# Reshaping a minibinder for a Paenibacillus MPN domain protein

The target is an MPN domain-containing protein from Paenibacillus, possibly just one domain of it: MKNADYLLSASAFGQLVARCRQAAPQEACGLAAASADDPCGIVTCILPLRNCHPDPLRHYRLDPAEWIEAHYRLVRSGLRLIAVYHSHPRGPAAPSEEDRRAALWTGSPRAEEPFGLAEGPGMWIVSLENAAEPEIAAYASGPEGLRRSVLAQISV

The starting design is a 63-residue minibinder: QEEEEKKKILELLEELLEEVKSAKSYKEMLKILSKYEQKAKEKGLDVEIFKELAYYVIFIYGA

Structure prediction before any mutation:
Amino acid sequence: MKNADYLLSASAFGQLVARCRQAAPQEACGLAAASADDPCGIVTCILPLRNCHPDPLRHYRLDPAEWIEAHYRLVRSGLRLIAVYHSHPRGPAAPSEEDRRAALWTGSPRAEEPFGLAEGPGMWIVSLENAAEPEIAAYASGPEGLRRSVLAQISV
Amino acid sequence: QEEEEKKKILELLEELLEEVKSAKSYKEMLKILSKYEQKAKEKGLDVEIFKELAYYVIFIYGA
């Protein structure tokens, strides 16, 4: 039965939290991936990427060359991209205005537009505001911008 | 050969990113993306891979 838009293994949850804690107080960022062979898209792999933003305490930015390399690494490893994540070390797991503006440019909403994509990867935000109880919120990027989605952790 | 493909993609993405800085509307952004899609095709790149990379870079880089 499908009650969630995104699925995350317990191991991947641990990887994600550990990487976000390791980067704090800077914003962490990276990729959440599933096996390309898994039609359910259970995220089992977290690929951290360097935050190259000049103000990494409040923003994140991926380097284009590292982004391209990461894509090729996913394909070579039999993985597919499910979401791009970043952390808010001192804020809630809610998208900032900046995050919402960026989402308006991604995930082409209509098939006849030049890029023709129905939707892009998810945006996952990890809050360490309460470091003892990290929170992950997932958002789908689509034609209307970011839409809050349901993320479920699978205990196995 | 893969390194050559990545280099070509990177060159186009960096040019794309410079142009999108001046985009004033979604319609203008789509024109820029379409222009770069055509450039990728002319360079013999996999257009669908290029589109995926370009969309996500704009998403992340614009934040």

Every structure and binding outcome described here is a computed prediction, not a measurement.

The binder has three helices. Helix 1 lies along a target helix carrying P64, I68, E69 and Y72. Helix 2 meets target loops around W105 and F115, while helix 3 rests against a largely hydrophobic surface that includes the target's L62, W67, V84 and M123. Each design modifies the working design, the best so far, and substitutions always refer to binder residues.

## 1. L30Y, E52D, F59S, I60M

Together, L30Y, E52D, F59S and I60M score below the starting design. Binder S59 touches target A102, giving up the phenylalanine's contacts with T106 and M123. Binder M60 leaves target L62, W67 and V84 for Y60, while Y30 reaches target F115 and D52 hydrogen-bonds to target H71. Losing the aromatic ring is a plausible cost, but no substitution is isolated.

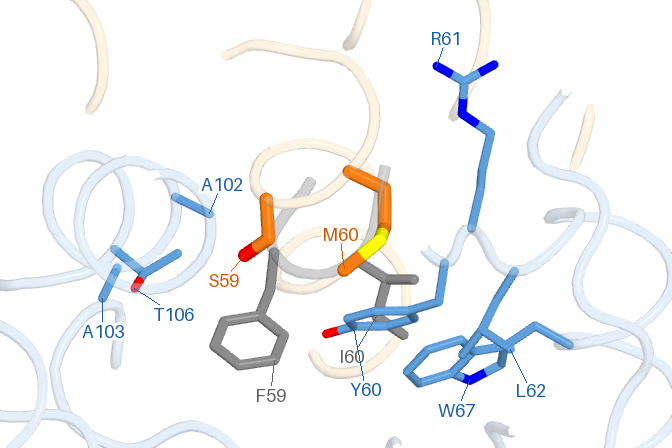
I60M and F59S near target Y60, L62, W67 and T106, with old side chains gray, new ones orange and target residues blue. Here and below, any dashes link polar atoms that lie close in one sampled model; the text follows the consensus of the predictions, so the two can differ.

## 2. L10F

L10F scores about level with the working design and is not kept. Phenylalanine covers the same target residues as leucine: P64, A65 and I68. This helix 1 position seems to have room for a larger hydrophobic group without profiting from it.

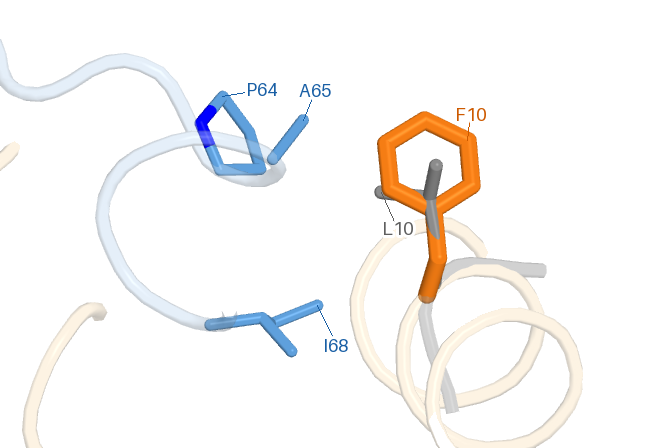
L10F beside target P64, A65 and I68.

## 3. L13K, Y26W, L53I, I58L

Combining L13K, Y26W, L53I and I58L gives a design that scores far below the working design. It cannot be placed reliably on the target, so only the old contacts offer clues. Binder L13 and L53 both lie against target I68, and L53 also meets W67 and H71. A charged lysine or a β-branched isoleucine might disturb that cluster.

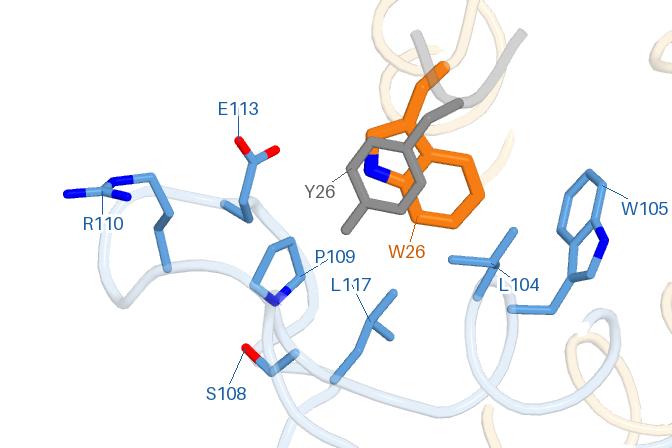
Y26W with target L104, W105 and E113.

## 4. L30P, E37D, L53H, A54Q

With L30P, E37D, L53H and A54Q, the binder scores below the working design. It shifts, and none of the new residues holds a stable target contact. Position 53 loses target W67, I68 and H71, including its backbone hydrogen bond to W67. Polar histidine may suit that surface poorly, though proline could also distort helix 2.

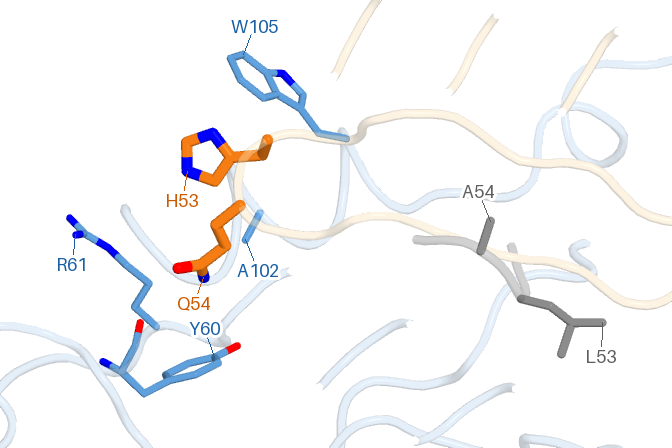
L53H and A54Q near target Y60, R61, A102 and W105, with the old binder laid onto the new pose.

## 5. K6V, M29W, I58A, A63K

The set K6V, M29W, I58A and A63K scores far below the working design. No trustworthy arrangement of the complex emerges. Valine cannot reproduce binder K6's salt bridge to target E69, and tryptophan adds bulk where binder M29 meets target W105. Either could matter, as could the other substitutions.

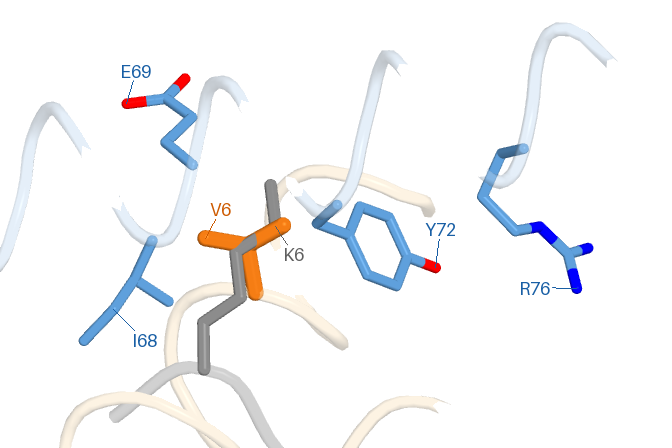
K6V with target I68, E69, Y72 and R76.

## 6. F59Y

F59Y scores about the same as the working design, which stays in place. Tyrosine retains the contacts with target T106 and M123 and extends to A102 and A103. The preserved ring probably does the same job, with no evident benefit from the hydroxyl.

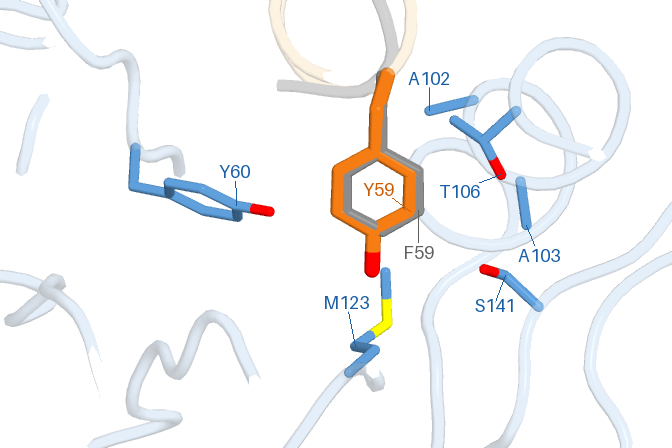
F59Y among target A102, A103, T106 and M123.

## 7. K6I, L10A, K51W, A54L

A design carrying K6I, L10A, K51W and A54L scores far below the working design. In a shifted pose, binder I6 still touches target E69 but cannot form a salt bridge. Binder A10 no longer reaches target P64 or I68, and W51 trades a hydrogen bond to the target's F115 backbone for contact with P109. These losses may add up, but their shares are unknown.

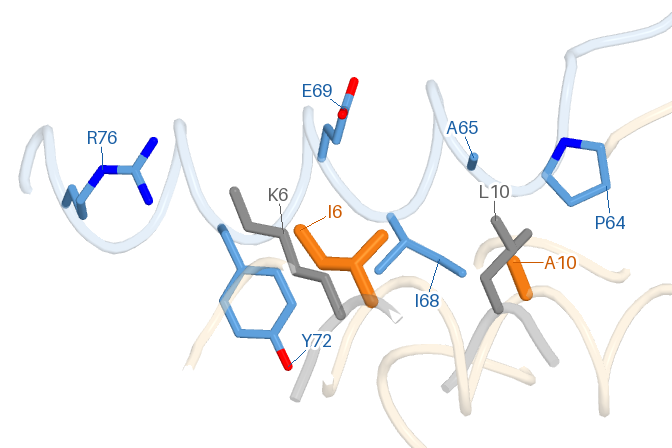
K6I and L10A along target P64, A65, I68, E69 and Y72.

## 8. Y56S

Y56S scores on a par with the working design and is set aside. Serine stays against target W67 and P121 but loses L81 and G120. Meanwhile, binder F59 gains a backbone hydrogen bond to target Y60, so adjustments nearby may make up for the missing ring.

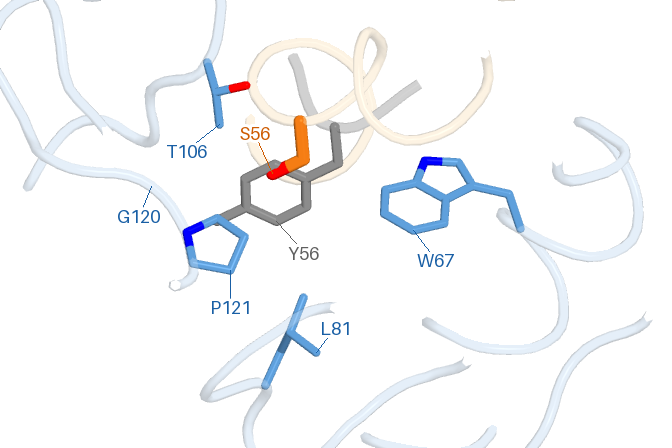
Y56S near target W67, L81, G120 and P121.

## 9. Y55R

With Y55R, the binder scores roughly even with the working design, so tyrosine stays. Arginine keeps target L117 and gives up F115. Its long aliphatic stem may replace some of the ring's packing, suggesting that this helix 3 position need not be aromatic.

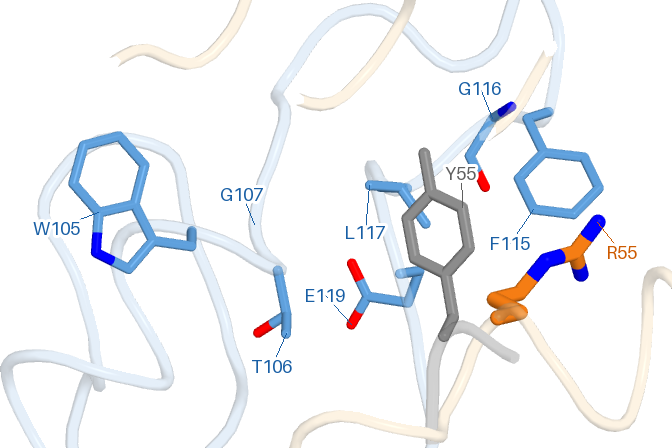
Y55R near target W105, F115 and L117.

## 10. L33A

L33A scores below the working design. Alanine still touches target F115, but the binder moves, and its L53 loses both contact with target H71 and the backbone hydrogen bond to W67. Leucine may act as a spacer on helix 2, helping to seat helix 3.

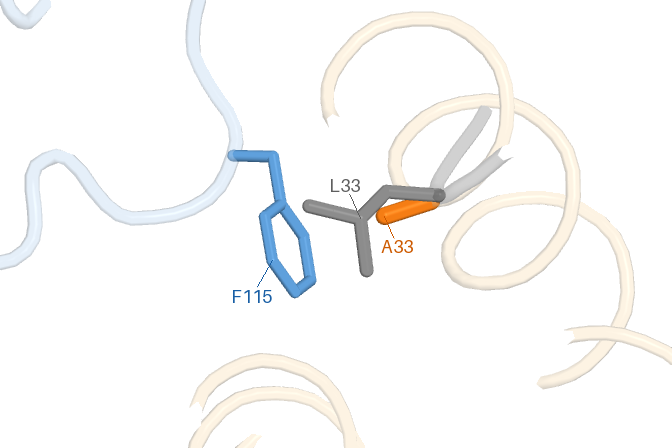
L33A beside target F115.

## 11. E2R

The charge reversal E2R scores far below the working design. Both side chains rest against target Y72, but glutamate forms a salt bridge with target R76, whereas arginine brings another positive charge close to it. Replacing attraction with repulsion is the likely cause.

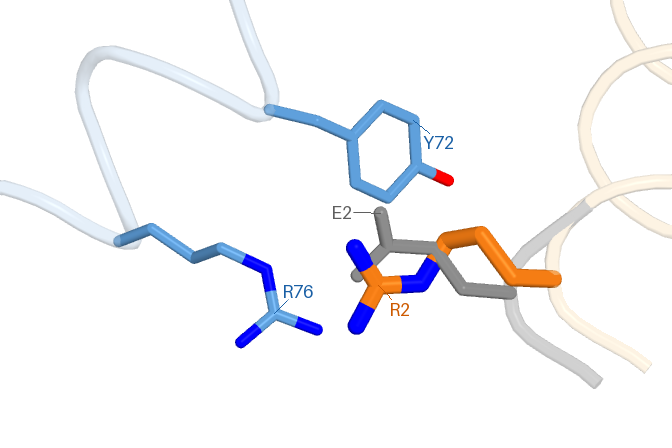
E2R beside target Y72 and R76.

## 12. Y26W

On its own, Y26W scores level with the working design and is not adopted. Tryptophan keeps target W105, loses E113, and spreads over L104, S108, P109 and P114. The wider footprint brings no clear gain in predicted binding. It also shows that Y26W alone does not account for design 3.

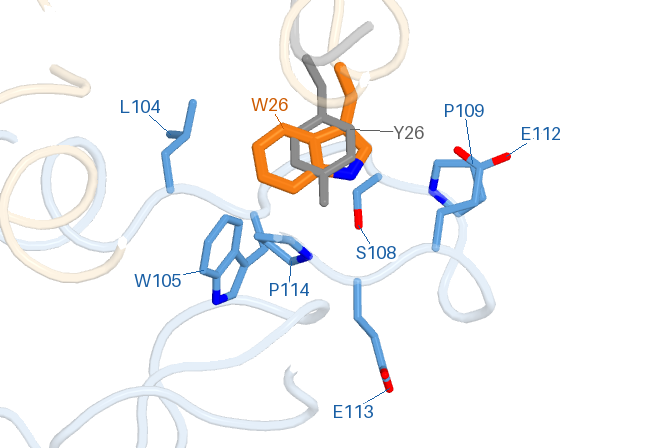
Y26W among target L104, W105, S108, P109 and P114.

## 13. I60M

I60M alone scores above the working design and is carried forward. Where isoleucine touches target L62, W67 and V84, methionine lies along Y60, R61 and L62. Binder Y56 also gains a hydrogen bond to the target's L62 backbone. A flexible, unbranched side chain may let helix 3 settle against this loop. Design 1 also contains I60M, so its decline points to the accompanying substitutions or to the combination.

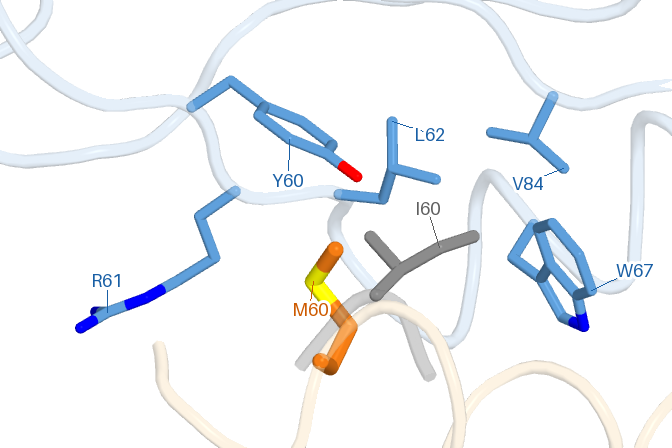
I60M with target Y60, R61, L62, W67 and V84.

## 14. Y56N

Y56N scores about the same as the new working design and is not retained. Asparagine keeps target W67 and picks up P121, but loses P64 and L62, hydrogen bond included. The binder shifts, bringing its L13, E14 and L17 against target P64. As with serine, the interface seems able to rearrange around a smaller residue here.

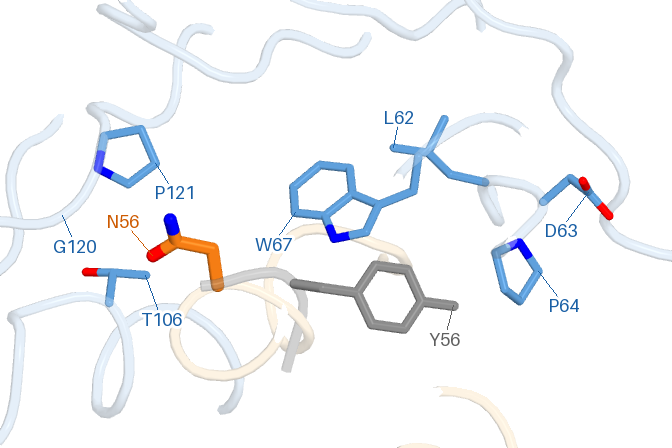
Y56N near target L62, P64, W67 and P121.

## 15. E5M, L13Y, E37Q, F59W

Introduced together, E5M, L13Y, E37Q and F59W score far below the working design. Binder M5 lacks glutamate's hydrogen bond to target Y72, and Y13 meets target P64 instead of I68. Binder W59 retains target V84 and M123 but exchanges P121 and G122 for A102. The pose changes, and binder L53 loses its hydrogen bond to target W67. The larger rings may be displacing the helices, though neither is tested alone.

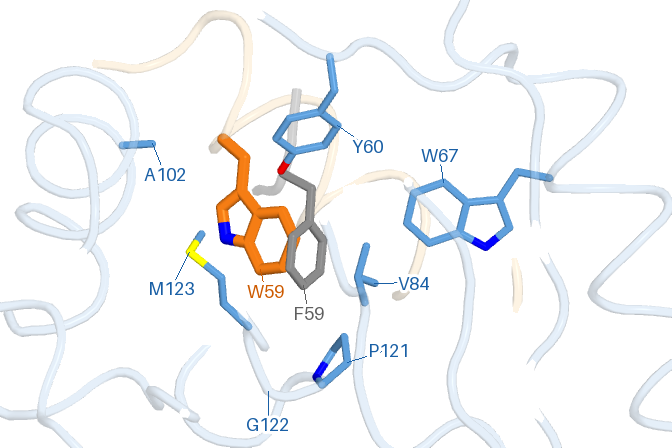
F59W among target V84, A102, P121 and M123.

## 16. L13I, Y26K, I49T, Y55K

The combination of L13I, Y26K, I49T and Y55K scores above the working design, and all four join I60M. Binder K26 keeps target T106, exchanges G107 and L117 for L104, and hydrogen-bonds to the G142 backbone. Binder K55 lies against target W105, abandoning tyrosine's hydrogen bonds to the F115 and G116 backbone. On the target helix, binder T49 settles against Y72, while binder I13 only grazes P64 and I68.

The whole binder repositions, and its V20 gains a backbone hydrogen bond to target R101. Lysine's flexible stem and hydrogen-bonding tip may suit these loops, but the credit belongs to the group.

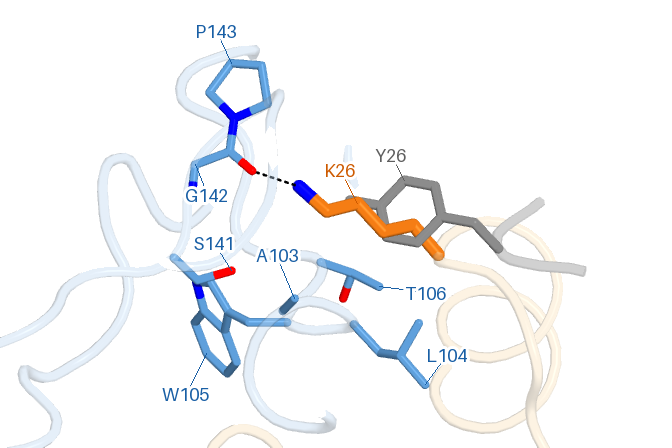
Y26K near target L104, T106 and G142.

## 17. L10R, V20T, A23Y, A63Q

Adding L10R, V20T, A23Y and A63Q yields a binder that scores far below the working design. The pose shifts, and positions 20, 23 and 63 all lose their hold. With them go backbone hydrogen bonds to target R101, H88 and D99. Binder R10 keeps target I68 but not P64 or A65. Larger side chains at 23 and 63 may prevent a close backbone approach, although the new charge at 10 could also contribute.

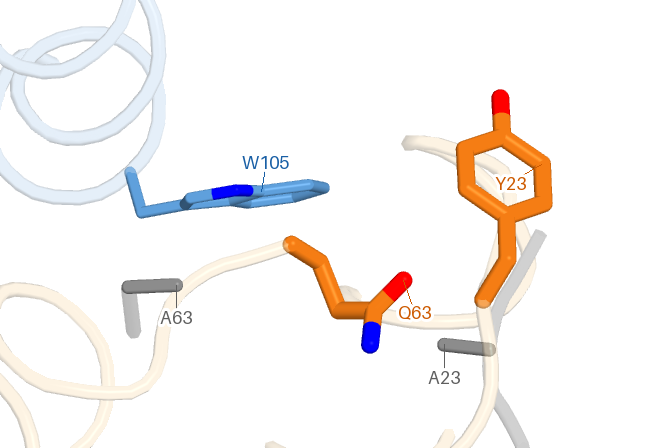
A63Q and A23Y with target W105, the old binder laid onto the new pose.

## 18. K6N

K6N scores far below the working design. Lysine stretches across target I68, E69 and Y72 and forms a salt bridge with E69. The shorter, neutral asparagine reaches only Y72, and its hydrogen bond there apparently cannot compensate. This isolated change suggests that length and positive charge matter, consistent with the valine and isoleucine in designs 5 and 7.

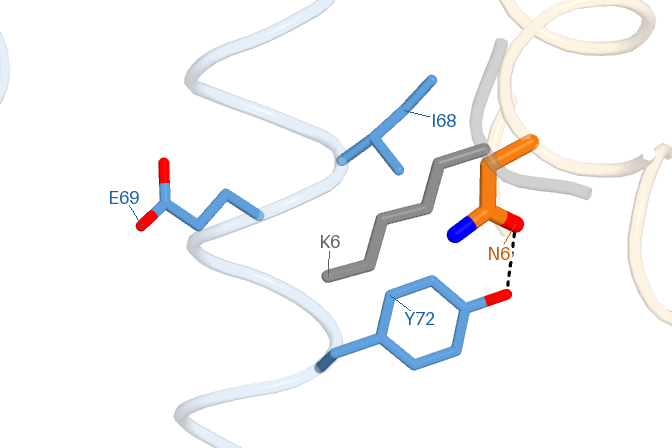
K6N beside target I68, E69 and Y72.

## 19. A63V

A63V scores below the working design. The binder's terminal alanine nestles against target H59 and E98, with backbone hydrogen bonds to H88 and D99. Valine loses these and merely brushes target W105 as the binder shifts. The site probably has little room for a larger residue, which also fits the designs containing lysine or glutamine here.

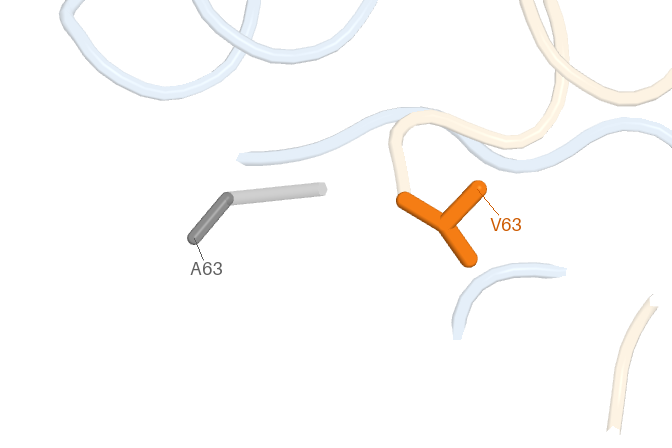
A63V with the old binder laid onto the new pose and no target residue near enough to draw.

## The final design

Design 16 is the best overall. It carries L13I, Y26K, I49T, Y55K and I60M, scores far above the start, and has a confidently predicted interface.

Its sequence is: QEEEEKKKILELIEELLEEVKSAKSKKEMLKILSKYEQKAKEKGLDVETFKELAKYVIFMYGA

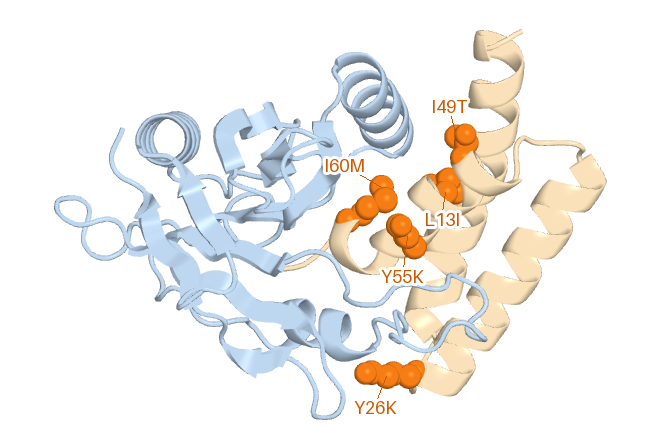
The final complex, with the target pale blue, the binder pale orange and side chains that differ from the start as orange spheres.

## What this target wants from a binder

Along helix 1, the predictions favor complementary charge beside hydrophobic packing. Keep lysine at binder position 6 for target E69, and prefer glutamate to arginine at 2, which starts out near target R76. Position 10 accepts leucine or phenylalanine against target P64, A65 and I68.

At the center, they favor methionine over isoleucine at binder position 60, the only substitution to improve predicted binding by itself. Phenylalanine or tyrosine suits position 59, facing target M123, and leucine is preferable to alanine at 33, against target F115. Binder L53, on target W67, I68 and H71, also looks worth keeping, though it is only ever changed alongside other residues.

Around the target's loops, the predictions favor a small alanine at binder position 63, where the end of the chain hydrogen-bonds through its backbone. Positions 26, 55 and 56 are more forgiving, and the lysines at 26 and 55 are supported only as part of a group. Avoid breaking the charge pairing on helix 1, shortening L33 or crowding the C terminus, and do not assume that a bigger aromatic side chain will improve predicted binding.